The target is the iron-sulfur subunit of ubiquinol-cytochrome c reductase, the Rieske protein of the cytochrome bc1 complex. The site considered here is mostly loops, with a little strand and helix at its edges. The binder is a nanobody of 118 residues. Every structure and binding effect described here is inferred by computation, and none is measured.

Target sequence: MSEHNTHSESMAGSGSEGEPTRRDFLYLTAGMAGVVGAVSVAWPFIDQMRPDASTLALASIEVDVSALQPGMSLTVKWRGKPVFIRNRTDKEVEEAKGVPMAQLKDPQARNANVPEGAETSQATDLNRSAGKGKENWIVMIGSCTHLGCVPLGQAGEYGGWFCPCHGSVYDTAGRIRKGPAPENLHIPNYAFVTDSVIKIG

Starting nanobody: QVQLQESGGGLVQAGGSLRLSCAASGTTFRIDVMGWYRQAPGKEREFVATIWYDGSTYYADSVKGRFTISRDNAKNTVYLQMNSLKPEDTAVYYCAVFIFRDGQLEYWGQGTQVTVSS

Computed backbone of the complex, before any changes:
């Protein structure tokens, strides 16, 4: 059945088969052994991805970023969504600072750590970064604000993030500059709990 | 593990046409999005076009009306028909594919050069 799956149909909404093979994927003696072996090795990893109540997001996670040198990025999973963590180069920070606010499609910081309505609610590079002393750091939910595809880093004409699904382009501060996405990439609640560990959530 | 092989690049005069192809192999998963992207010297990589498994297409404004993306789902192959080429279309063109399976998996080709002489 598609008890497991729903995926089988296994997969997304456009199934390639009208019915699963009723061979139970195990019909041929020798072929069945090979299939069972491959499935047995892969299945624990696939099954671990099942959404259920026990996989609801942890309220917070801690991430060790001690190995991230300038120009390096890390993607972690938090509440079922990717979160981008990047130690930006000085050039990337300078490029973001050089963008006039009038050129931004979305002038709001979209930063859960910034009080609403303050000057700090504007989408300056400082308000998009981890702030003074950590301006090279940026932490964002890696979900395009158009329809939720995952943007690609270090891509697009502004050198930041680029969503391949519909061509939205974000700058080095994760601000939407071109394409259909309506908002800057959202910044979750987070803090550096040490110089090398970030708590998200 | 997914391998992408681009072909069809080359040198062409302005106003001419080229057809790029990219075949994906090494996966049994449905490829949800296939696309073309380009990078000119000294510039960042930019979006050109995507085509989704259901046939929906999206184009950068700079190529609308001149370029047509298509795919053959049985061959896991994506095509880019480029007509009315301009010198500003000169770039390395990259194929990429995306598979939506508990997140987003992405794979990139090595790129193929397209040069449009004036």
């Amino acid at each position: 059945m598609s008890e497991h799956n729903t995926h089988s149909e296994s997969m997304a909404g456009s199934g390639s088969e009208g019915e699963p093979t009723r061979r139970d994927f195990l019909y041929l003696t020798a072929g069945m052994a090979g299939v069972v072996g491959a499935v047995s090795v892969a299945w624990p990893f696939i099954d671990q991805m099942r959404p259920d109540a026990s996989t609801l997001a942890l309220a917070s996670i801690e991430v060790d970023v001690s190995a991230l040198q300038p120009g390096m990025s890390l993607t972690v999973k938090w509440r079922g969504k990717p979160v981008f963590i990047r130690n930006r180069t000085d050039k990337e920070v300078e490029e973001a600072k050089g963008v006039p606010m009038a050129q931004l499609k979305d002038p709001q910081a979209r930063n859960a750590n910034v009080p609403e309505g303050a000057e700090t609610s504007q989408a300056t590079d400082l308000n998009r970064s981890a702030g003074k002393g950590k301006e090279n750091w940026i932490v964002m939910i890696g979900s395009c604000t158009h329809l939720g595809c995952v943007p690609l880093g270090q891509a697009g004409e502004y050198g930041g993030w680029f969503c391949p699904c519909h061509g939205s382009v974000y700058d080095t501060a994760g601000r939407i500059r071109k394409g259909p996405a309506p908002e800057n990439l959202h910044i979750p609640n987070y803090a550096f709990v040490t110089d090398s560990v970030i708590k998200i959530g | 593990q997914v391998q992408l092989q681009e072909s069809g690049g080359g040198l062409v005069q302005a106003g001419g046409s080229l057809r790029l192809s990219c075949a994906a192999s090494g996966t049994t998963f449905r490829i949800d999005v296939m696309g073309w992207y380009r990078q000119a010297p000294g510039k960042e990589r930019e979006f050109v076009a995507t085509i989704w498994y259901d046939g929906s297409t999206y184009y950068a404004d700079s190529v609308k009306g001149r370029f047509t993306i298509s795919r053959d789902n049985a061959k896991n192959t994506v095509y880019l028909q480029m007509n009315s080429l301009k010198p500003e279309d000169t770039a390395v063109y990259y194929c990429a594919v995306f598979i939506f399976r508990d997140g987003q998996l992405e794979y990139w080709g090595q790129g193929t050069q397209v040069t449009v002489s004036s």

Residues are numbered sequentially along each chain, not by an antibody scheme, and all replacements are in the nanobody. The starting design, which cannot be placed on the target with confidence, serves as the best design so far until another beats it.

If we change tryptophan 52 to phenylalanine in CDR2 and glutamine 104 to asparagine in CDR3, do we lose predicted affinity? Yes, it falls. Both replacements shorten or shrink a side chain while keeping its character. The nanobody has no reliable placement before or after, so contacts cannot explain the loss, and the pair is dropped.

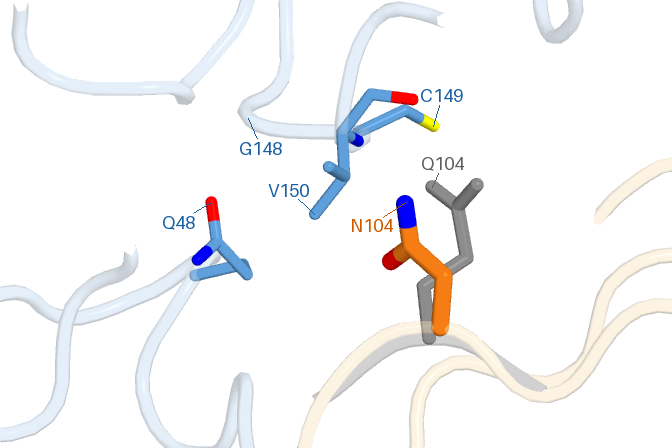
Glutamine 104 to asparagine near target Gln48, Cys149 and Val150, with the old binder laid onto the new pose; in close-ups the old side chain is gray, the new one orange and the target blue. The close-ups each come from a single predicted structure, whose polar contacts are dashed; the text follows the consensus of the predictions, so the two can differ.

Could you tell me whether changing arginine 30 to aspartate in CDR1, along with glutamine 104 to phenylalanine, loses or gains predicted affinity? It loses affinity. One replacement reverses a charge and the other trades a polar amide for an aromatic ring. The binding mode stays uncertain, neither change can be blamed alone, and neither is kept.

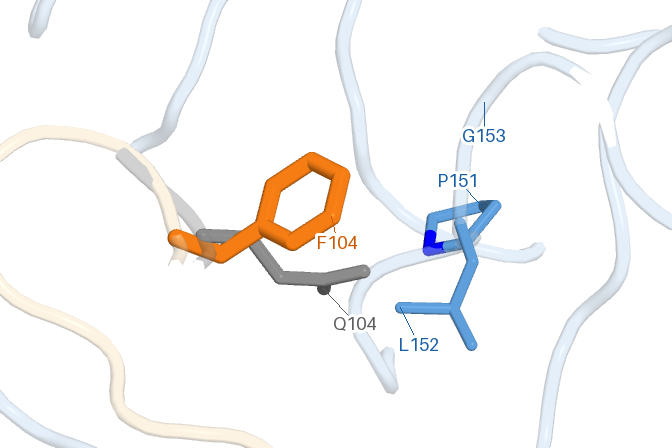
Glutamine 104 to phenylalanine near target Pro151, Leu152 and Gly153, with the old binder laid onto the new pose.

What verdict would you give arginine 30 to threonine on its own? Unfavorable; predicted binding goes down. Both designs that remove this long, positive side chain fare worse, which may mean that it helps, but no trustworthy structure shows how. Arg30 stays.

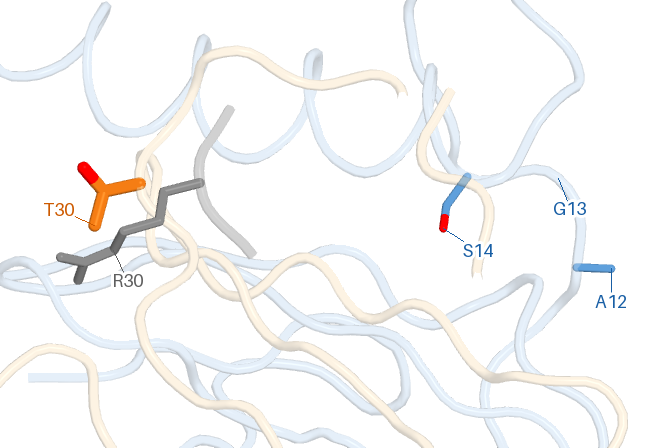
Arginine 30 to threonine, with target Ala12, Gly13 and Ser14.

If we change tyrosine 53 to isoleucine in CDR2 and glutamate 106 to aspartate in CDR3, does modelled affinity drop? Yes, it does. An aromatic ring becomes a branched aliphatic group, and an acid shortens by one carbon. With the complex still unresolved, no contact accounts for the result, and both are discarded.

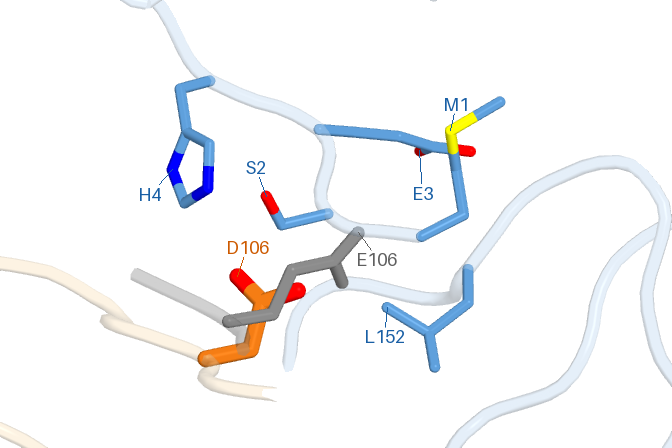
Glutamate 106 to aspartate, with target Met1 through His4 and Leu152.

Does a design with aspartate 32 to glutamine in CDR1 and phenylalanine 98 to tyrosine in CDR3 lose or gain predicted affinity? It loses affinity. The first replacement removes a negative charge and the second adds a hydroxyl to a nonpolar ring. No dependable arrangement emerges to tell their effects apart, so we stay with the start.

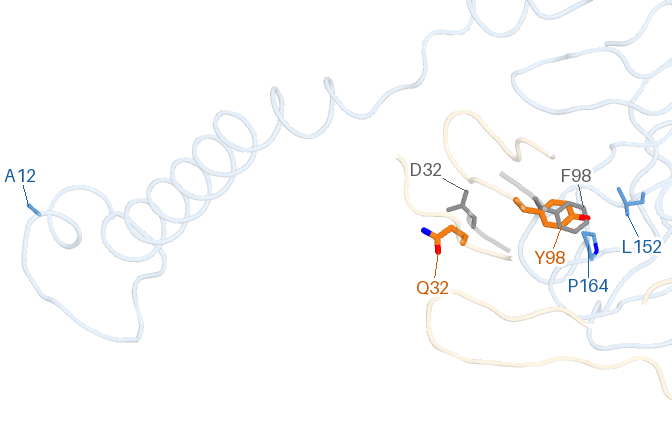
Phenylalanine 98 to tyrosine and aspartate 32 to glutamine, with target Ala12, Leu152 and Pro164.

How would you judge aspartate 32 to glutamate together with phenylalanine 100 to serine in CDR3? Unfavorably; computed binding goes down. Position 32 keeps its charge on a longer arm, while position 100 gives up a large hydrophobic surface. The placement is again too doubtful to supply a reason, and the pair is set aside.

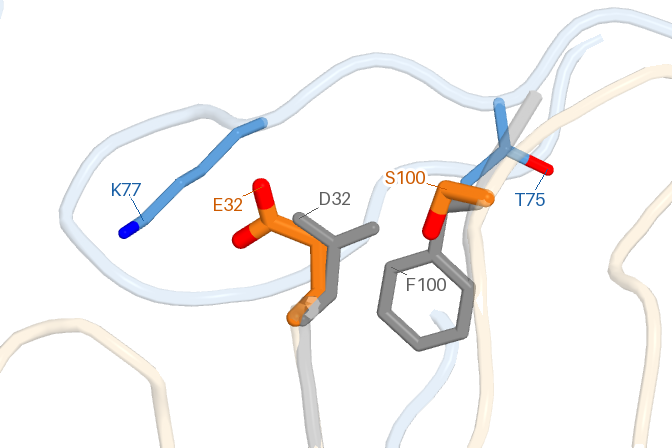
Phenylalanine 100 to serine and aspartate 32 to glutamate near target Thr75 and Lys77, with the old binder laid onto the new pose.

If we change only glutamine 104 to tryptophan, do we lose predicted affinity? Yes, it falls. This design isolates the position and shows that a bulky ring serves less well than glutamine in the starting nanobody, though there are no reliable contacts to say why. The starting sequence remains the best design so far.

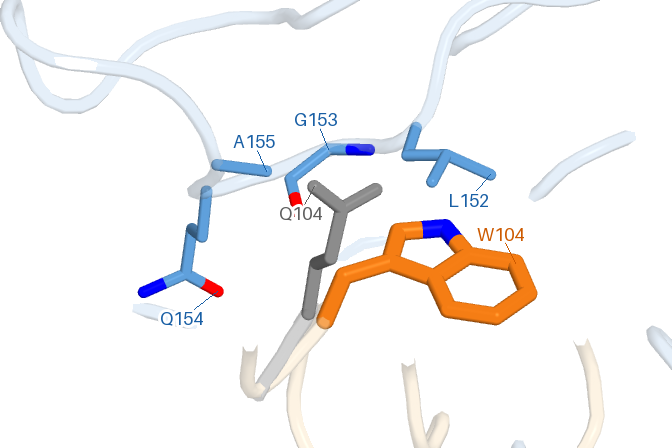
Glutamine 104 to tryptophan near target Leu152 through Ala155, with the old binder laid onto the new pose.

Would you expect valine 33 to leucine in CDR1, with arginine 101 to isoleucine in CDR3, to lose or gain affinity? It gains predicted affinity, and the nanobody now takes a definite position. Leu33 rests against the target's Cys165, while Ile101 makes no consistent contact. Leucine reaches farther than valine, and its nonpolar tip suits a sulfur-containing neighbor, so it is a plausible contributor, although this design cannot separate the two replacements. Both are carried forward in the new best design so far.

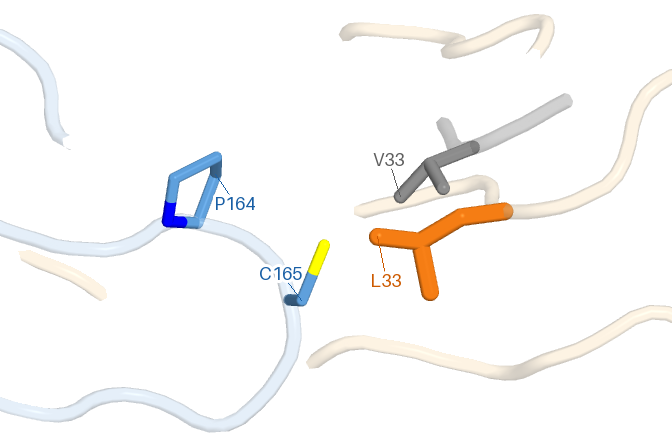
Valine 33 to leucine, with target Pro164 and Cys165.

What verdict would you give tyrosine 58 to lysine in CDR2 combined with phenylalanine 98 to alanine? Strongly unfavorable; predicted binding drops a long way. In the best design so far, Tyr58 lies against the target's His166 and Phe98 against its Pro164, and aromatic faces are good partners for both of those rings. With a charged chain and a methyl group in their places, the nanobody no longer settles. Either loss could be responsible, and both original residues stay.

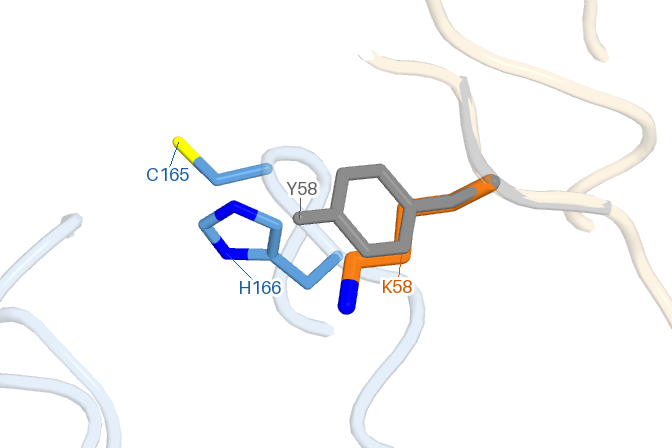
Tyrosine 58 to lysine near target Cys165 and His166, with the variant laid onto the earlier design's pose.

If we change tyrosine 58 to glycine and nothing else, do we lose modelled affinity? Yes, it falls sharply. Glycine leaves no side chain to cover the target's His166 and also loosens the backbone, and the defined binding mode disappears. Since this one replacement is enough, position 58 probably needs a side chain that can pack there. Tyr58 is retained.

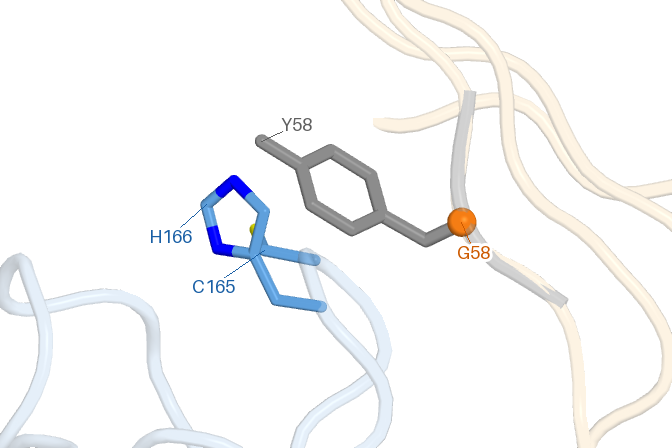
Tyrosine 58 to glycine near target Cys165 and His166, with the variant laid onto the earlier design's pose.

Can you say whether glutamate 106 to tyrosine loses or gains predicted affinity against the best design so far? It loses affinity. Glu106 only grazes the target's Leu152, and with tyrosine the whole placement becomes uncertain. A large, rigid ring may fit poorly beside that leucine, though no reliable structure confirms it. The replacement is dropped.

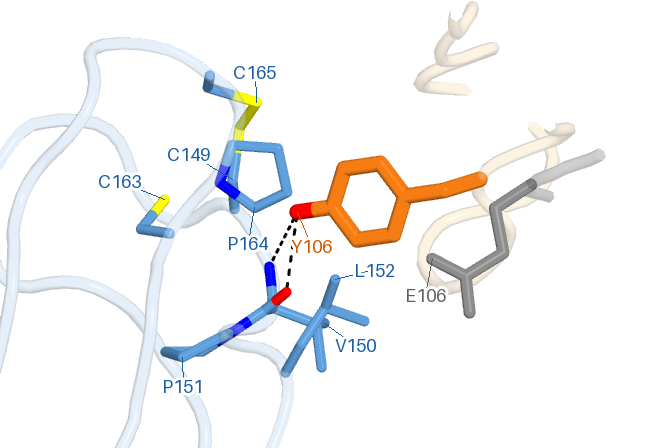
Glutamate 106 to tyrosine, with target Cys149 through Leu152 and Cys163 through Cys165.

What is your verdict on tryptophan 52 to aspartate? Favorable; predicted binding goes up. Trp52 packs against the target's Cys165 and His166, and hydrogen bonds to the backbone of the first as well as to the second. Asp52 keeps no lasting contact, so the local picture does not explain the gain.

Elsewhere, the nanobody's Glu44 comes to lie against target Gly156, while its Arg45 loses a backbone-to-backbone hydrogen bond with that glycine. Its Asp102 also forms a salt bridge with target Lys77. Removing the bulky ring may let the nanobody seat itself differently. Asp52 joins the best design so far.

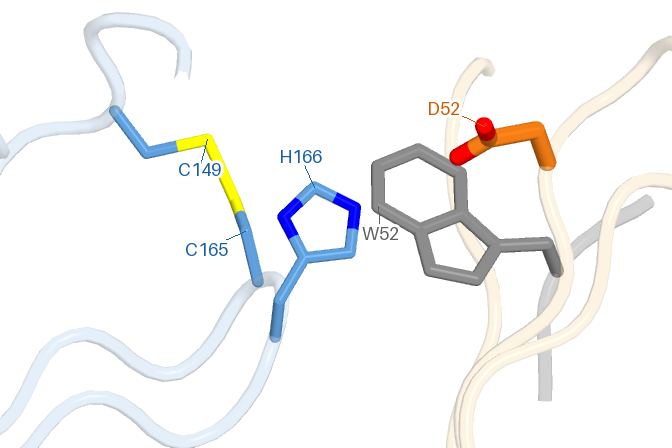
Tryptophan 52 to aspartate, with target Cys149, Cys165 and His166.

If we change isoleucine 101 back to arginine and glutamate 106 to isoleucine, do we lose predicted affinity? No, we gain it. Position 101 has no persistent partner with either residue, but Ile106 packs against the target's Leu152, which glutamate only brushed. A compact hydrophobic side chain plausibly suits that leucine better than an acid or the larger tyrosine does.

The nanobody also shifts, bringing its Phe98 onto target Cys165 and breaking the salt bridge between its Asp102 and target Lys77. That bridge is evidently dispensable, and so is Ile101. Credit belongs to the two replacements together, and both are carried forward.

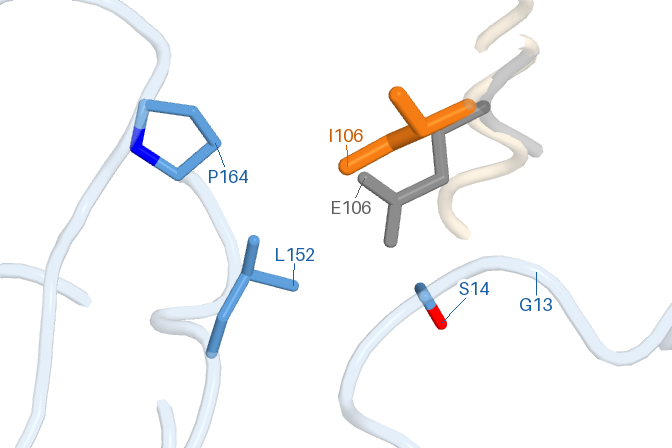
Glutamate 106 to isoleucine near target Gly13, Ser14, Leu152 and Pro164, with the old binder laid onto the new pose.

Please tell me whether threonine 50 to methionine in CDR2, with phenylalanine 98 to leucine, loses or gains computed affinity. It loses a great deal. Thr50 hydrogen bonds to the backbone of the target's Cys165, and Phe98 covers target Pro164 and Cys165. Methionine has no hydroxyl to offer, and leucine lacks the broad, flat face of the ring. The nanobody can no longer be placed reliably, perhaps through either change or both, and the pair is rejected.

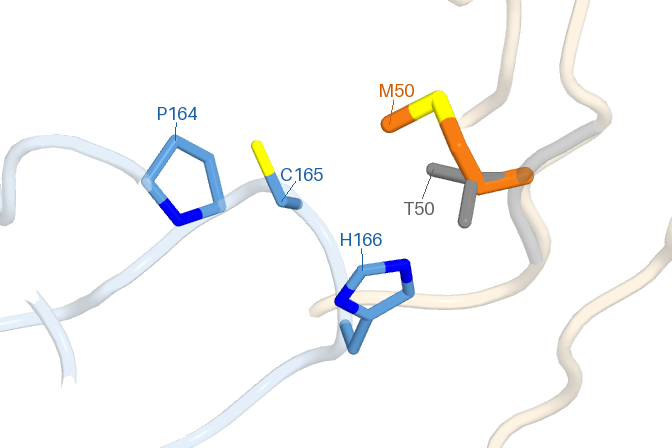
Threonine 50 to methionine near target Pro164, Cys165 and His166, with the variant laid onto the earlier design's pose.

What verdict would you give phenylalanine 100 to arginine? Very unfavorable; predicted binding goes down steeply. Phe100 packs against the target's Cys149, whereas arginine only skims Gly148, Cys149 and Cys165. These uncharged residues offer no acid to pair with it, so the likely cost is firm nonpolar packing lost with little in return. Phe100 stays.

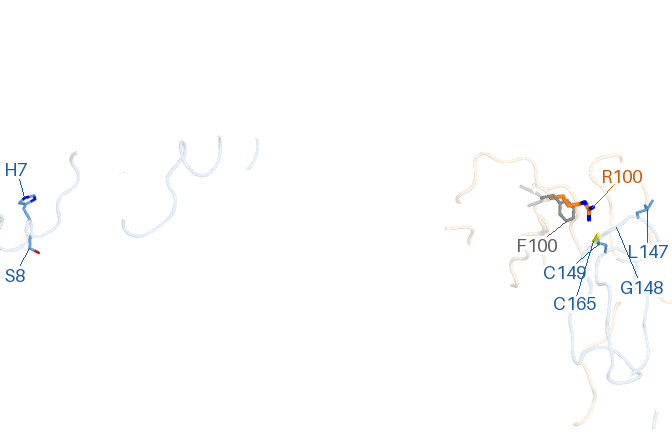
Phenylalanine 100 to arginine, with target residues including Leu147, Gly148, Cys149 and Cys165.

If we change tyrosine 58 to methionine and leucine 105 to tyrosine in CDR3, do we lose predicted affinity? No, we gain it. The nanobody shifts, and Met58 keeps the packing on the target's His166 while also reaching its Pro180. Neither leucine nor tyrosine at 105 holds a regular contact. Position 58 therefore need not be aromatic: methionine seems to supply the bulk that glycine lacks without the charge of lysine. An indirect effect of Tyr105 cannot be excluded, and both replacements are kept.

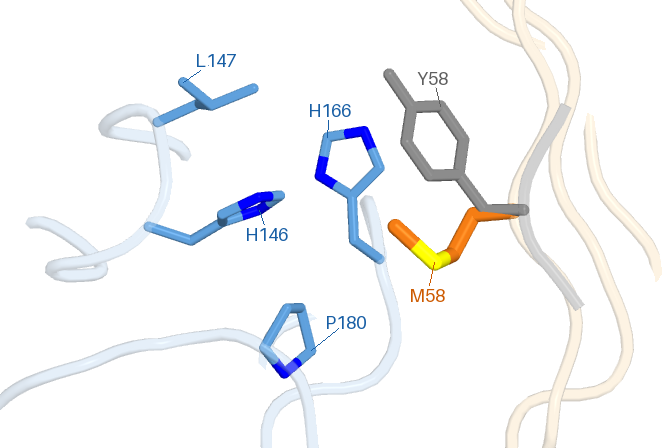
Tyrosine 58 to methionine, with target His146, Leu147, His166 and Pro180.

That design is the best overall, with a confidently modelled interface and far better predicted binding than the start. It differs from the starting nanobody by Leu33, Asp52, Met58, Tyr105 and Ile106.

Final nanobody: QVQLQESGGGLVQAGGSLRLSCAASGTTFRIDLMGWYRQAPGKEREFVATIDYDGSTMYADSVKGRFTISRDNAKNTVYLQMNSLKPEDTAVYYCAVFIFRDGQYIYWGQGTQVTVSS

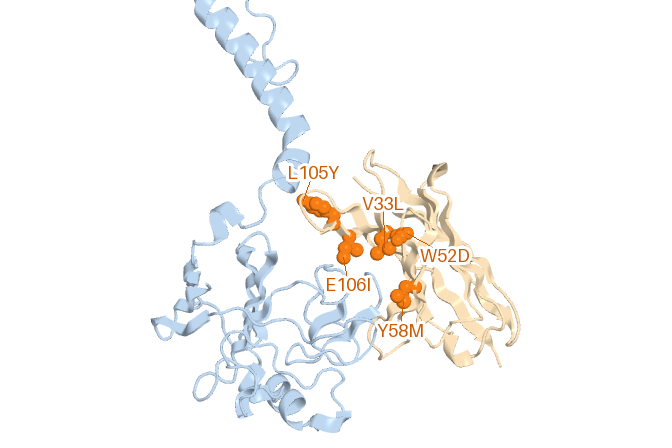
The whole final complex, with the target pale blue, the nanobody pale orange and the side chains that differ from the start as orange spheres.

The predictions favor a binder that surrounds the target's Pro164, Cys165 and His166 with mostly nonpolar side chains. In the nanobody, that means leucine at 33 against Cys165, an aromatic ring at 98 over Pro164 and Cys165, and a long uncharged residue at 58 across His166 and Pro180. Phe100 extends this cover to target Cys149. The framework contributes too, though no design varies it: Tyr37 packs on target Phe162 and Pro164, Phe47 on Phe162, His166 and Gly167, and Glu44 on Gly156 and Glu157.

The modelled hydrogen bonds mostly use the target's backbone, with nanobody Thr50 bonding to Cys165, Tyr37 to Pro164 and Gln104 to Val150, so these positions are best left able to donate one. The backbone of nanobody Arg101 adds a bond to target Gln48. The predictions also prefer aspartate to tryptophan at 52 and, less certainly, isoleucine at 106, whose packing on target Leu152 is not among the main contacts of the final complex.

They disfavor glycine at 58, arginine at 100 and tyrosine at 106, as well as threonine at 30 and tryptophan at 104 in the starting nanobody. Lysine at 58, methionine at 50 and smaller residues at 98 appear only in paired replacements, but each belongs to a design with a large predicted loss and is best avoided.